Substitutions in a minibinder against a Bergeyella zoohelcum DUF6973 domain-containing protein

Target sequence: MQSLKDIFQALFSLHPKQLFQLVRLGIQHPLLCILTWYATFIAYRKASKIYPKKHSKNGKENAFRHALWTSMIANFCTKVTSPQKAMDFSKKATDLHEDLFPNTPLQRAMDLHNNQIGLMVFQRILKGVHRQFIEKQFLIDELQKMLPNAQLVRNLDEIKGNEMIYIEKS

Starting binder, 64 residues: MSEFEEIKELLKKTKENVSDDPIVNYISAFVFTALLFFAAAQDDDIDDDEIEEAFFDVLETFGL

The two are predicted to dock like this:
Amino acid sequence: MQSLKDIFQALFSLHPKQLFQLVRLGIQHPLLCILTWYATFIAYRKASKIYPKKHSKNGKENAFRHALWTSMIANFCTKVTSPQKAMDFSKKATDLHEDLFPNTPLQRAMDLHNNQIGLMVFQRILKGVHRQFIEKQFLIDELQKMLPNAQLVRNLDEIKGNEMIYIEKS
Amino acid sequence: MSEFEEIKELLKKTKENVSDDPIVNYISAFVFTALLFFAAAQDDDIDDDEIEEAFFDVLETFGL
Repeated sequence: MQSLKDIFQALFSLHPKQLFQLVRLGIQHPLLCILTWYATFIAYRKASKIYPKKHSKNGKENAFRHALWTSMIANFCTKVTSPQKAMDFSKKATDLHEDLFPNTPLQRAMDLHNNQIGLMVFQRILKGVHRQFIEKQFLIDELQKMLPNAQLVRNLDEIKGNEMIYIEKS
Repeated sequence: MSEFEEIKELLKKTKENVSDDPIVNYISAFVFTALLFFAAAQDDDIDDDEIEEAFFDVLETFGL
């Protein structure tokens, strides 16, 4: 109930431009938007089952959740459109989310980087598996293998490379 | 009967009289999706495949 109230309050506090962008996206891509909703739900649910006591917005589990989220949006969308269009939509939708729910500049840069890592993982898997046969577990397994190599960063200049990043030690 | 099962039953009843208006159907799909996710979020024991099946049933019901 509290998270529902928080979402509702955030939507009502949106600047008119941000609200227009959200509505326009839903009108232009109704199926991809509802698939994104499902991808968001299932990525969160899967990540919460894997890391059930991790609530930090800044730790490795947050990095995993963001990368899984973007890769799942791309994966669900690629079942109904080309892989490039699916990745473009995933980037567009997740960039919009990061703009709607502002964090510190470092947290935003972290989240955008980890979102990009999710797309990179999706592309990697796509090289070896036809888009219709990519399973959710393939994404989860690859990201779990990568997570031990995630890099602790303390400032914007340190955000680089092809590993997930986090800003808070556990 | 759980809330998740109640929502699935409501969807079955809704299938009997689905609107011809594509805007109504899009809104209906969003509402049912939100209800399913809310119910599933409160119950970790619901199988993820069952959630997915219900979600795609919503899409099919409303023509998405």

The site was a helical surface of the DUF6973 protein, with a hydrophobic patch (Pro30, Ile34, Leu35, Trp37, Tyr38, Phe41, Ile42) and the basic residues Arg45, Lys46, Lys49 and Lys136. The binder's second helix lay along target Pro30, Trp37 and Phe41, and the following loop hydrogen-bonded to Arg45. Its third helix covered target Ile34, Leu35 and Tyr38 and presented acidic side chains to the basic ones.

All structures and changes in binding described here were computed, and none was checked by experiment. Each step made one substitution in the baseline, the best design up to that point.

Step 1. Ile51Ala shortened a third-helix residue that rested against target Phe41 and Arg45. The variant was expected to be a much weaker binder, and Ile51 stayed. No reliable binding arrangement emerged, but alanine probably left a gap where the larger side chain had filled the interface.

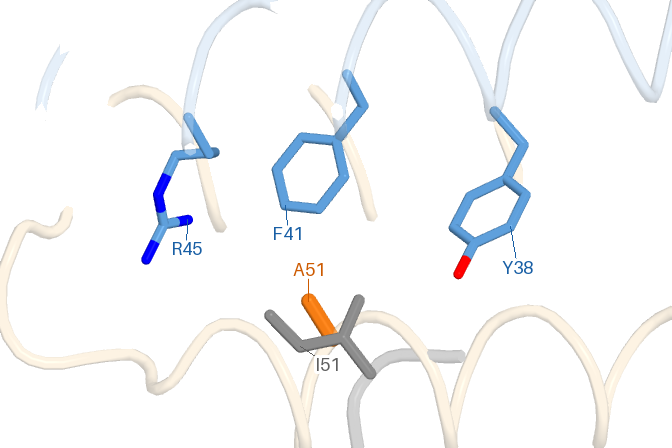
Ile51Ala with target Tyr38, Phe41 and Arg45, showing the old side chain in gray, the new one in orange and the target residues in blue. The close-ups each come from a single predicted structure, whose polar contacts are dashed; the text goes by what most predictions agree on, which may be fewer bonds.

Step 2. Thr33Leu replaced a small polar residue of the second helix that touched target Trp37. It was predicted to be harmless but brought no gain, and was not kept. Leucine still met Trp37. Binder Tyr26 picked up target Ile34 as binder Leu64 lost it, and binder Phe38 reached target Leu4, shifts that may have roughly balanced.

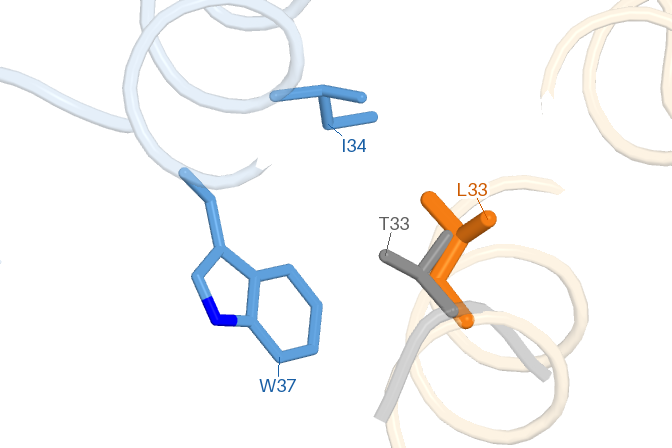
Thr33Leu beside target Ile34 and Trp37.

Step 3. Phe55Met exchanged the third-helix ring lying against target Ile34, Leu35 and Tyr38 for a flexible chain. This was predicted to destabilize the complex, so the baseline stood. The variant's placement was uncertain. Methionine, although hydrophobic, probably could not reproduce the broad, rigid face of the ring.

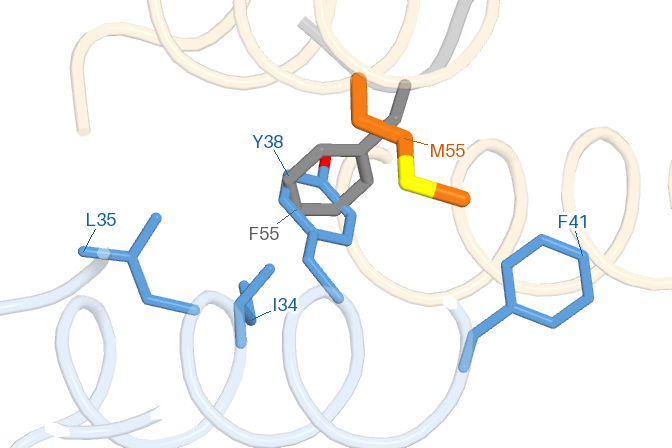
Phe55Met among target Ile34, Leu35, Tyr38 and Phe41.

Step 4. Phe55Ile put a beta-branched side chain in place of the same ring, opposite target Ile34, Leu35 and Tyr38. It was expected to hurt badly and was dropped. The complex could not be modelled with confidence, but a shorter side chain with its bulk near the backbone may have failed to span the patch.

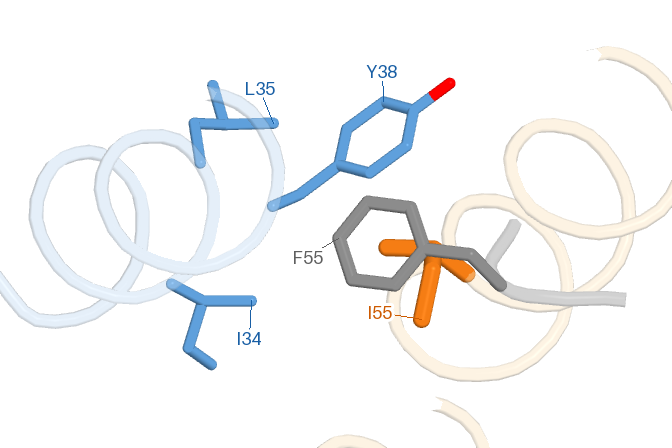
Phe55Ile with target Ile34, Leu35 and Tyr38.

Step 5. Phe55Val placed a still smaller residue at that contact with target Ile34, Leu35 and Tyr38. The prediction was a much weaker binder, and phenylalanine remained. There was no dependable structure to inspect. Valine presumably lacked reach, and its low helix propensity could have added to the cost.

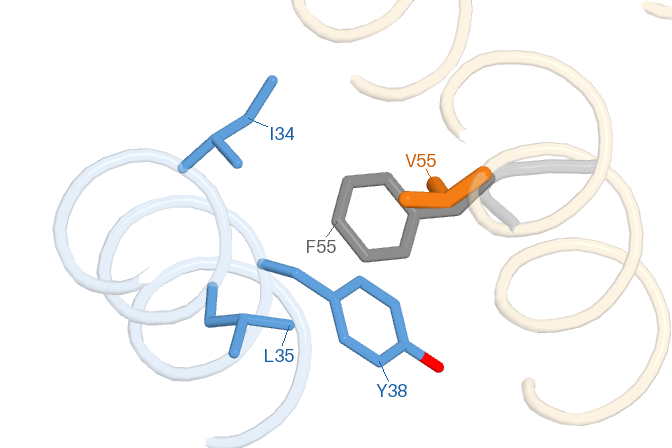
Phe55Val laid onto the earlier design's pose, with target Ile34, Leu35 and Tyr38.

Step 6. Phe38Leu altered a second-helix residue that had no consistent contact with the target. Predicted binding was about the same, and the baseline was unchanged. The leucine touched target Met1, but this contact at the very end of the chain apparently added little.

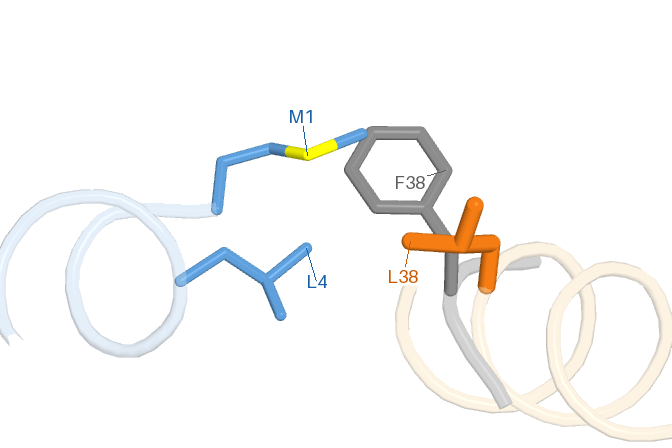
Phe38Leu near target Met1 and Leu4.

Step 7. Phe56Ile replaced a third-helix ring that only grazed target Leu35. The substitution was expected neither to help nor to hurt, and was not adopted. Isoleucine made no lasting target contact, suggesting that this ring contributed much less in the starting design than its neighbor Phe55.

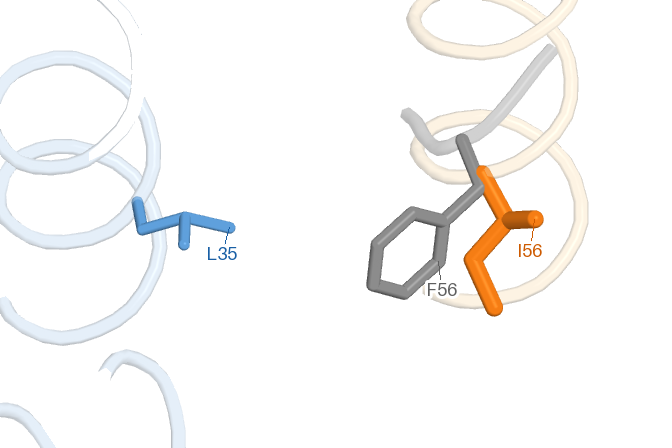
Phe56Ile near target Leu35.

Step 8. Glu52Asp removed one methylene from a third-helix residue that leaned on target Tyr38 and formed a salt bridge with Lys136. It was predicted to stabilize the complex, and the variant became the baseline. Aspartate kept both interactions and added side-chain and backbone hydrogen bonds to Tyr38. Binder Ile51 moved from target Phe41 to Tyr38, gaining a backbone hydrogen bond there, and binder Phe56 met target Phe76. The shorter acid probably let the helix settle around the tyrosine without giving up its charge pairing.

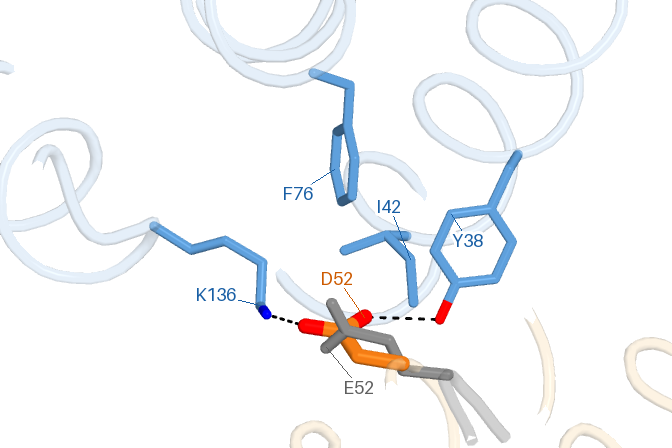
Glu52Asp with target Tyr38, Ile42, Phe76 and Lys136.

Step 9. Asp48Ile made a hydrophobic residue of a third-helix acid that formed salt bridges with target Arg45 and Lys46 and lay against the latter. It was predicted to be very harmful and was discarded. No trustworthy pose was obtained. The likely cost was the loss of a negative charge facing a cluster of positive ones.

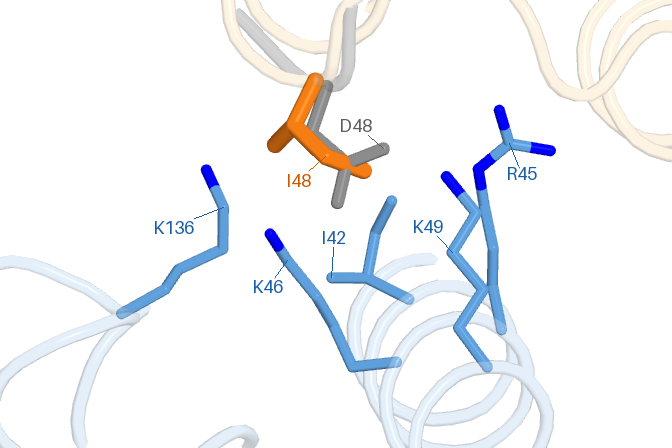
Asp48Ile laid onto the earlier design's pose, with target Ile42, Arg45, Lys46, Lys49 and Lys136.

Step 10. Thr33Phe introduced an aromatic ring where threonine touched target Trp37. A much weaker binder was expected, so Thr33 stayed. The binding geometry was left unresolved. Since leucine had been tolerated on the previous baseline, the trouble was probably the ring's size and rigidity more than the missing hydroxyl.

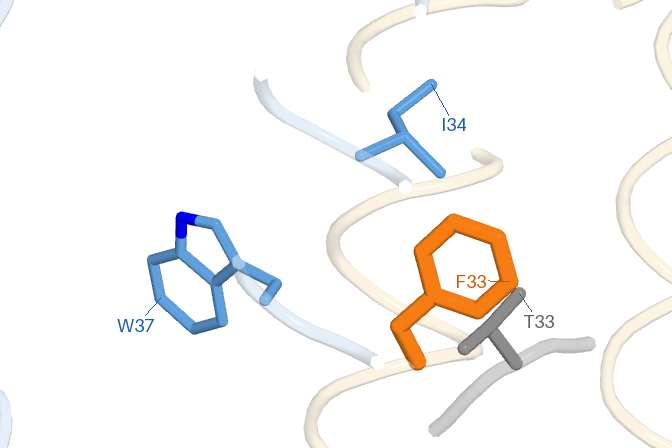
Thr33Phe beside target Ile34 and Trp37.

Step 11. Phe55Leu substituted a helix-favoring aliphatic residue for the ring on target Ile34, Leu35 and Tyr38. It was predicted to destabilize the complex severely and was not retained. The binder could not be placed reliably. Hydrophobicity and good helix propensity seemed insufficient here, which pointed to a need for phenylalanine's shape.

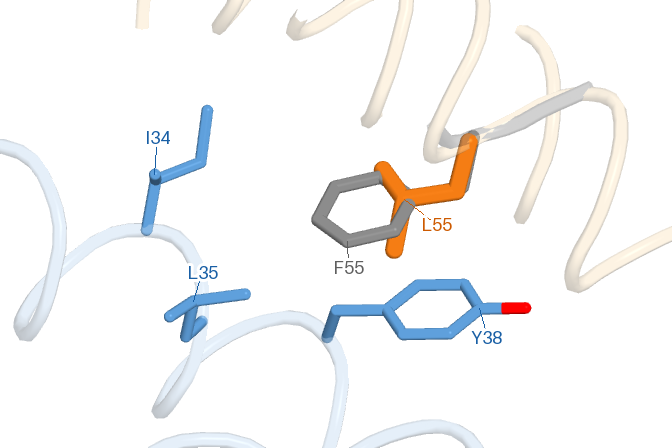
Phe55Leu laid onto the earlier design's pose, with target Ile34, Leu35 and Tyr38.

Step 12. Phe37Ile substituted an aliphatic residue for the second-helix ring set among target Trp37, Tyr38 and Phe41. The variant was expected to be a much stronger binder and became the baseline, carrying Asp52 with it. Isoleucine touched the same aromatic residues. Elsewhere, binder Asp49 gained a salt bridge to target Lys136, binder Tyr26 reached target Ile34, and binder Leu59 shifted from Ile34 to target Leu31. Binder Phe30 also left Ile34, and Ile51 lost its backbone hydrogen bond to target Tyr38. The compact side chain may have seated better among the rings, though the contacts alone did not explain so large a gain.

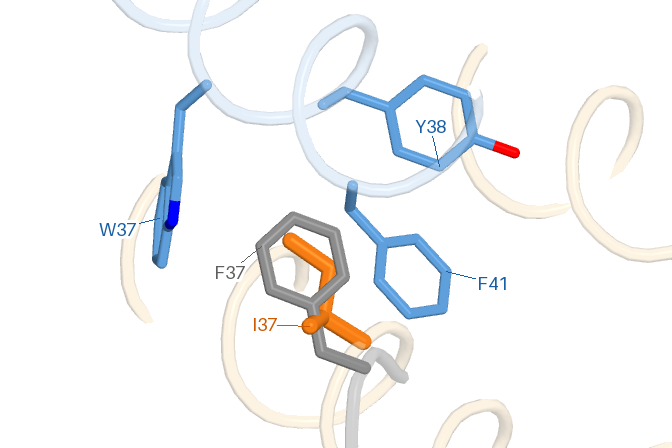
Phe37Ile among target Trp37, Tyr38 and Phe41.

Step 13. Thr14Ser removed a methyl group in the first helix, at a position with no persistent target contact. It was predicted to be harmless, with no benefit, and the baseline stood. Serine did not engage the target either, consistent with a position outside the interface.

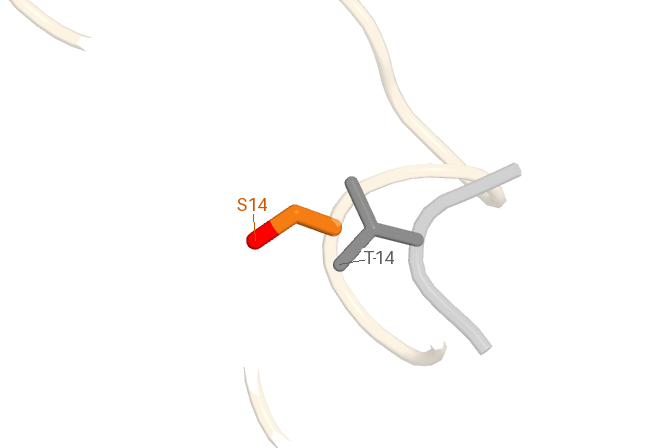
Thr14Ser, with no target residue close enough to be drawn.

Step 14. Phe55Trp enlarged the ring that contacted target Ile34, Leu35 and Tyr38. This was expected to hurt, and it was set aside. Tryptophan held those contacts and reached target Phe76, but binder Phe56 lost Phe76, Asp52 stopped packing against target Tyr38, and Asp49 lost its salt bridge to target Lys136. The larger ring seemed to cover the patch at its neighbors' expense.

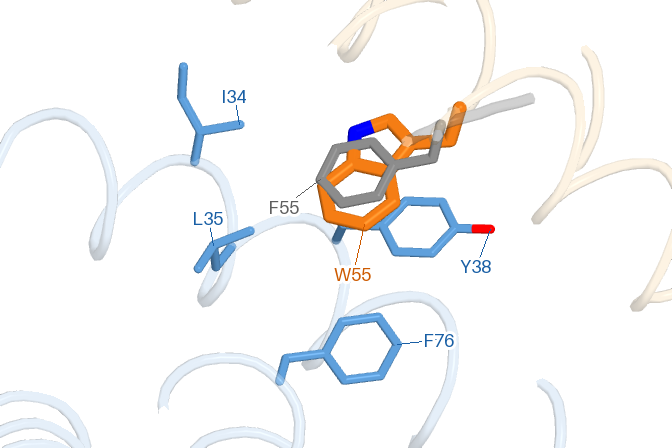
Phe55Trp with target Ile34, Leu35, Tyr38 and Phe76.

Step 15. Ile46Asp put a charge on a loop residue whose backbone hydrogen-bonded to target Arg45. The substitution was predicted to be harmful and was not kept. That bond survived, but binder Asp48 lost its salt bridge to target Lys49, and binder Ile51 came away from Arg45. The isoleucine side chain may have supported the loop and the start of the third helix.

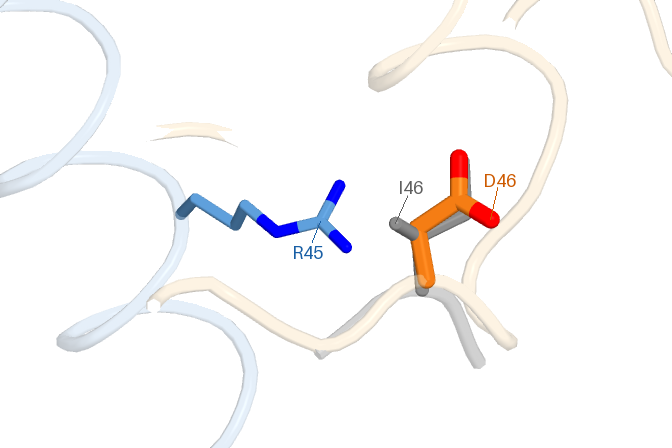
Ile46Asp beside target Arg45.

Step 16. Asp52Glu restored the longer acid where aspartate hydrogen-bonded to target Tyr38, lay against Tyr38 and Phe76, and paired with Lys136. A large destabilization was predicted, so Asp52 remained. Glutamate kept the salt bridge, along with the packing and backbone bond to Tyr38, but lost the side-chain hydrogen bond and the Phe76 contact. Binder Asp48 no longer packed against target Lys46, and binder Asp49 lost Lys136. Together with step 8, this suggested that side-chain length mattered even with the charge unchanged.

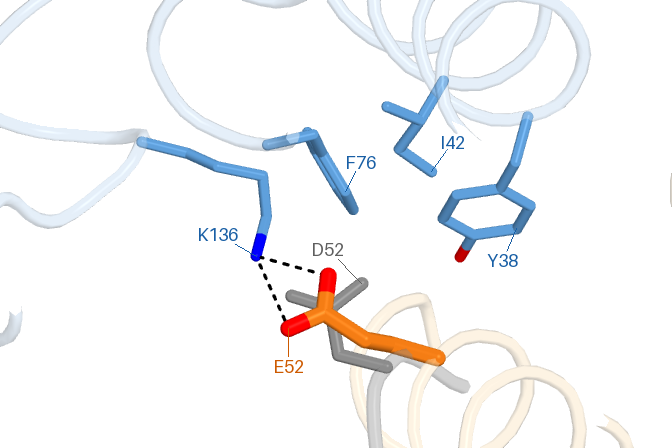
Asp52Glu with target Tyr38, Ile42, Phe76 and Lys136.

Step 17. Asp44Gln neutralized a loop residue that made a backbone hydrogen bond to target Lys49. The variant was expected to bind about as well as the baseline and did not replace it. Glutamine preserved that bond and added a backbone bond to target Arg45. Such main-chain contacts probably depended little on this side chain.

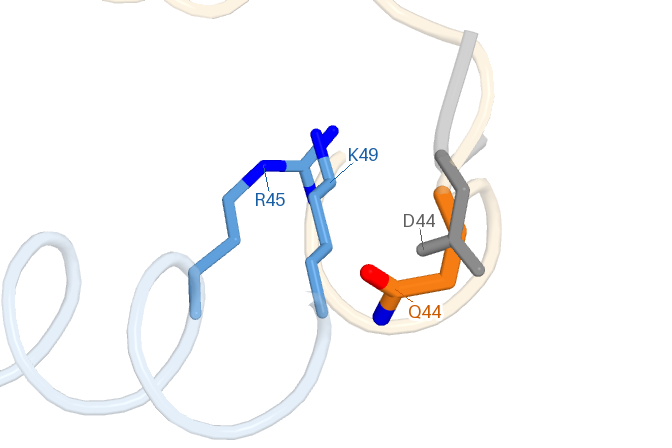
Asp44Gln near target Arg45 and Lys49.

Step 18. Ala41Tyr added a large ring at a second-helix position that only brushed target Phe41 and Arg45. It was predicted to make little difference, and alanine stayed. The tyrosine lay against target Phe41 and Tyr44, and the contacts did not reveal why this extra packing brought no advantage.

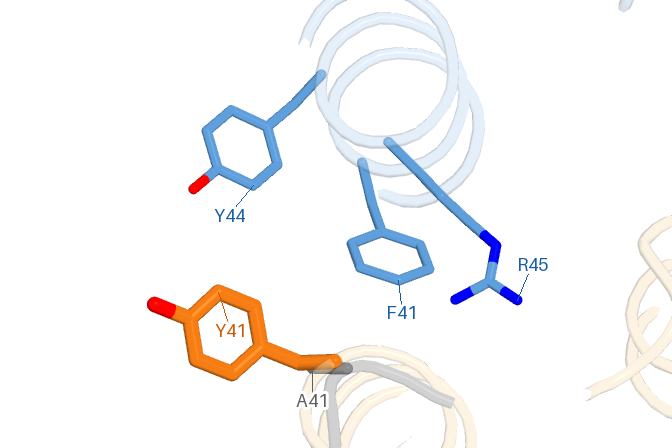
Ala41Tyr with target Phe41, Tyr44 and Arg45.

Step 19. Asp49Pro replaced an acid near the start of the third helix that formed a salt bridge with target Lys136. The result was expected to be a weaker binder and was not carried forward. Proline had no stable contact with the target. Loss of the charge pair was the simplest explanation, although its constrained backbone may have contributed.

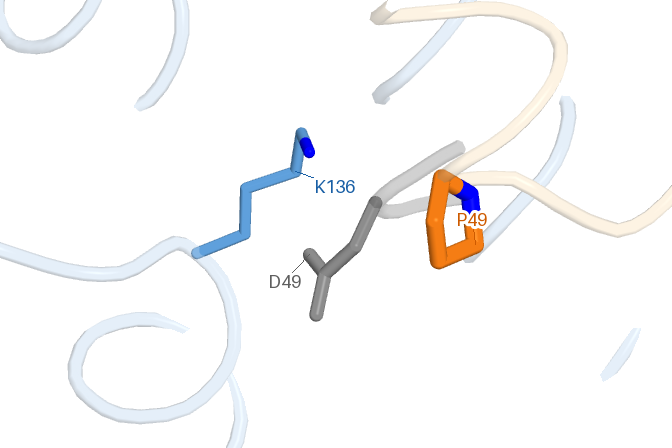
Asp49Pro near target Lys136.

The best design overall was the baseline from step 12, Phe37Ile/Glu52Asp. It had a confidently modelled interface and was expected to be a much stronger binder than the starting design.

Final sequence: MSEFEEIKELLKKTKENVSDDPIVNYISAFVFTALLIFAAAQDDDIDDDEIDEAFFDVLETFGL

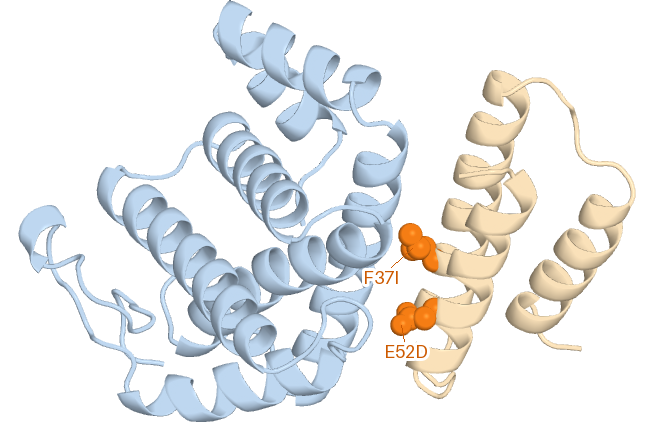
The whole final complex, with the target in pale blue, the binder in pale orange and the side chains of Phe37Ile/Glu52Asp as orange spheres.

Against this target, the predictions favored closely fitted hydrophobic side chains flanked by acids. Binder position 37 did better with compact isoleucine than with phenylalanine against target Trp37, Tyr38 and Phe41. Position 55, facing target Ile34, Leu35 and Tyr38, preferred phenylalanine to every alternative tried: methionine and tryptophan were worse, and leucine, isoleucine and valine far worse. Position 51 favored the bulk of isoleucine over alanine, while position 33, beside target Trp37, accepted threonine or leucine but not phenylalanine.

On the polar side, the predictions favored aspartate at binder position 52, where it could both hydrogen-bond to target Tyr38 and pair with Lys136. They also favored keeping binder Asp48 opposite target Arg45, Lys46 and Lys49, and binder Asp49 opposite Lys136. Substitutions to avoid included lengthening Asp52, trading those other acids for nonpolar residues, and putting aspartate in place of loop residue Ile46. The changes tried at binder positions 14, 38, 41, 44 and 56 left predicted binding about the same, and added contact alone was no assurance of a better design.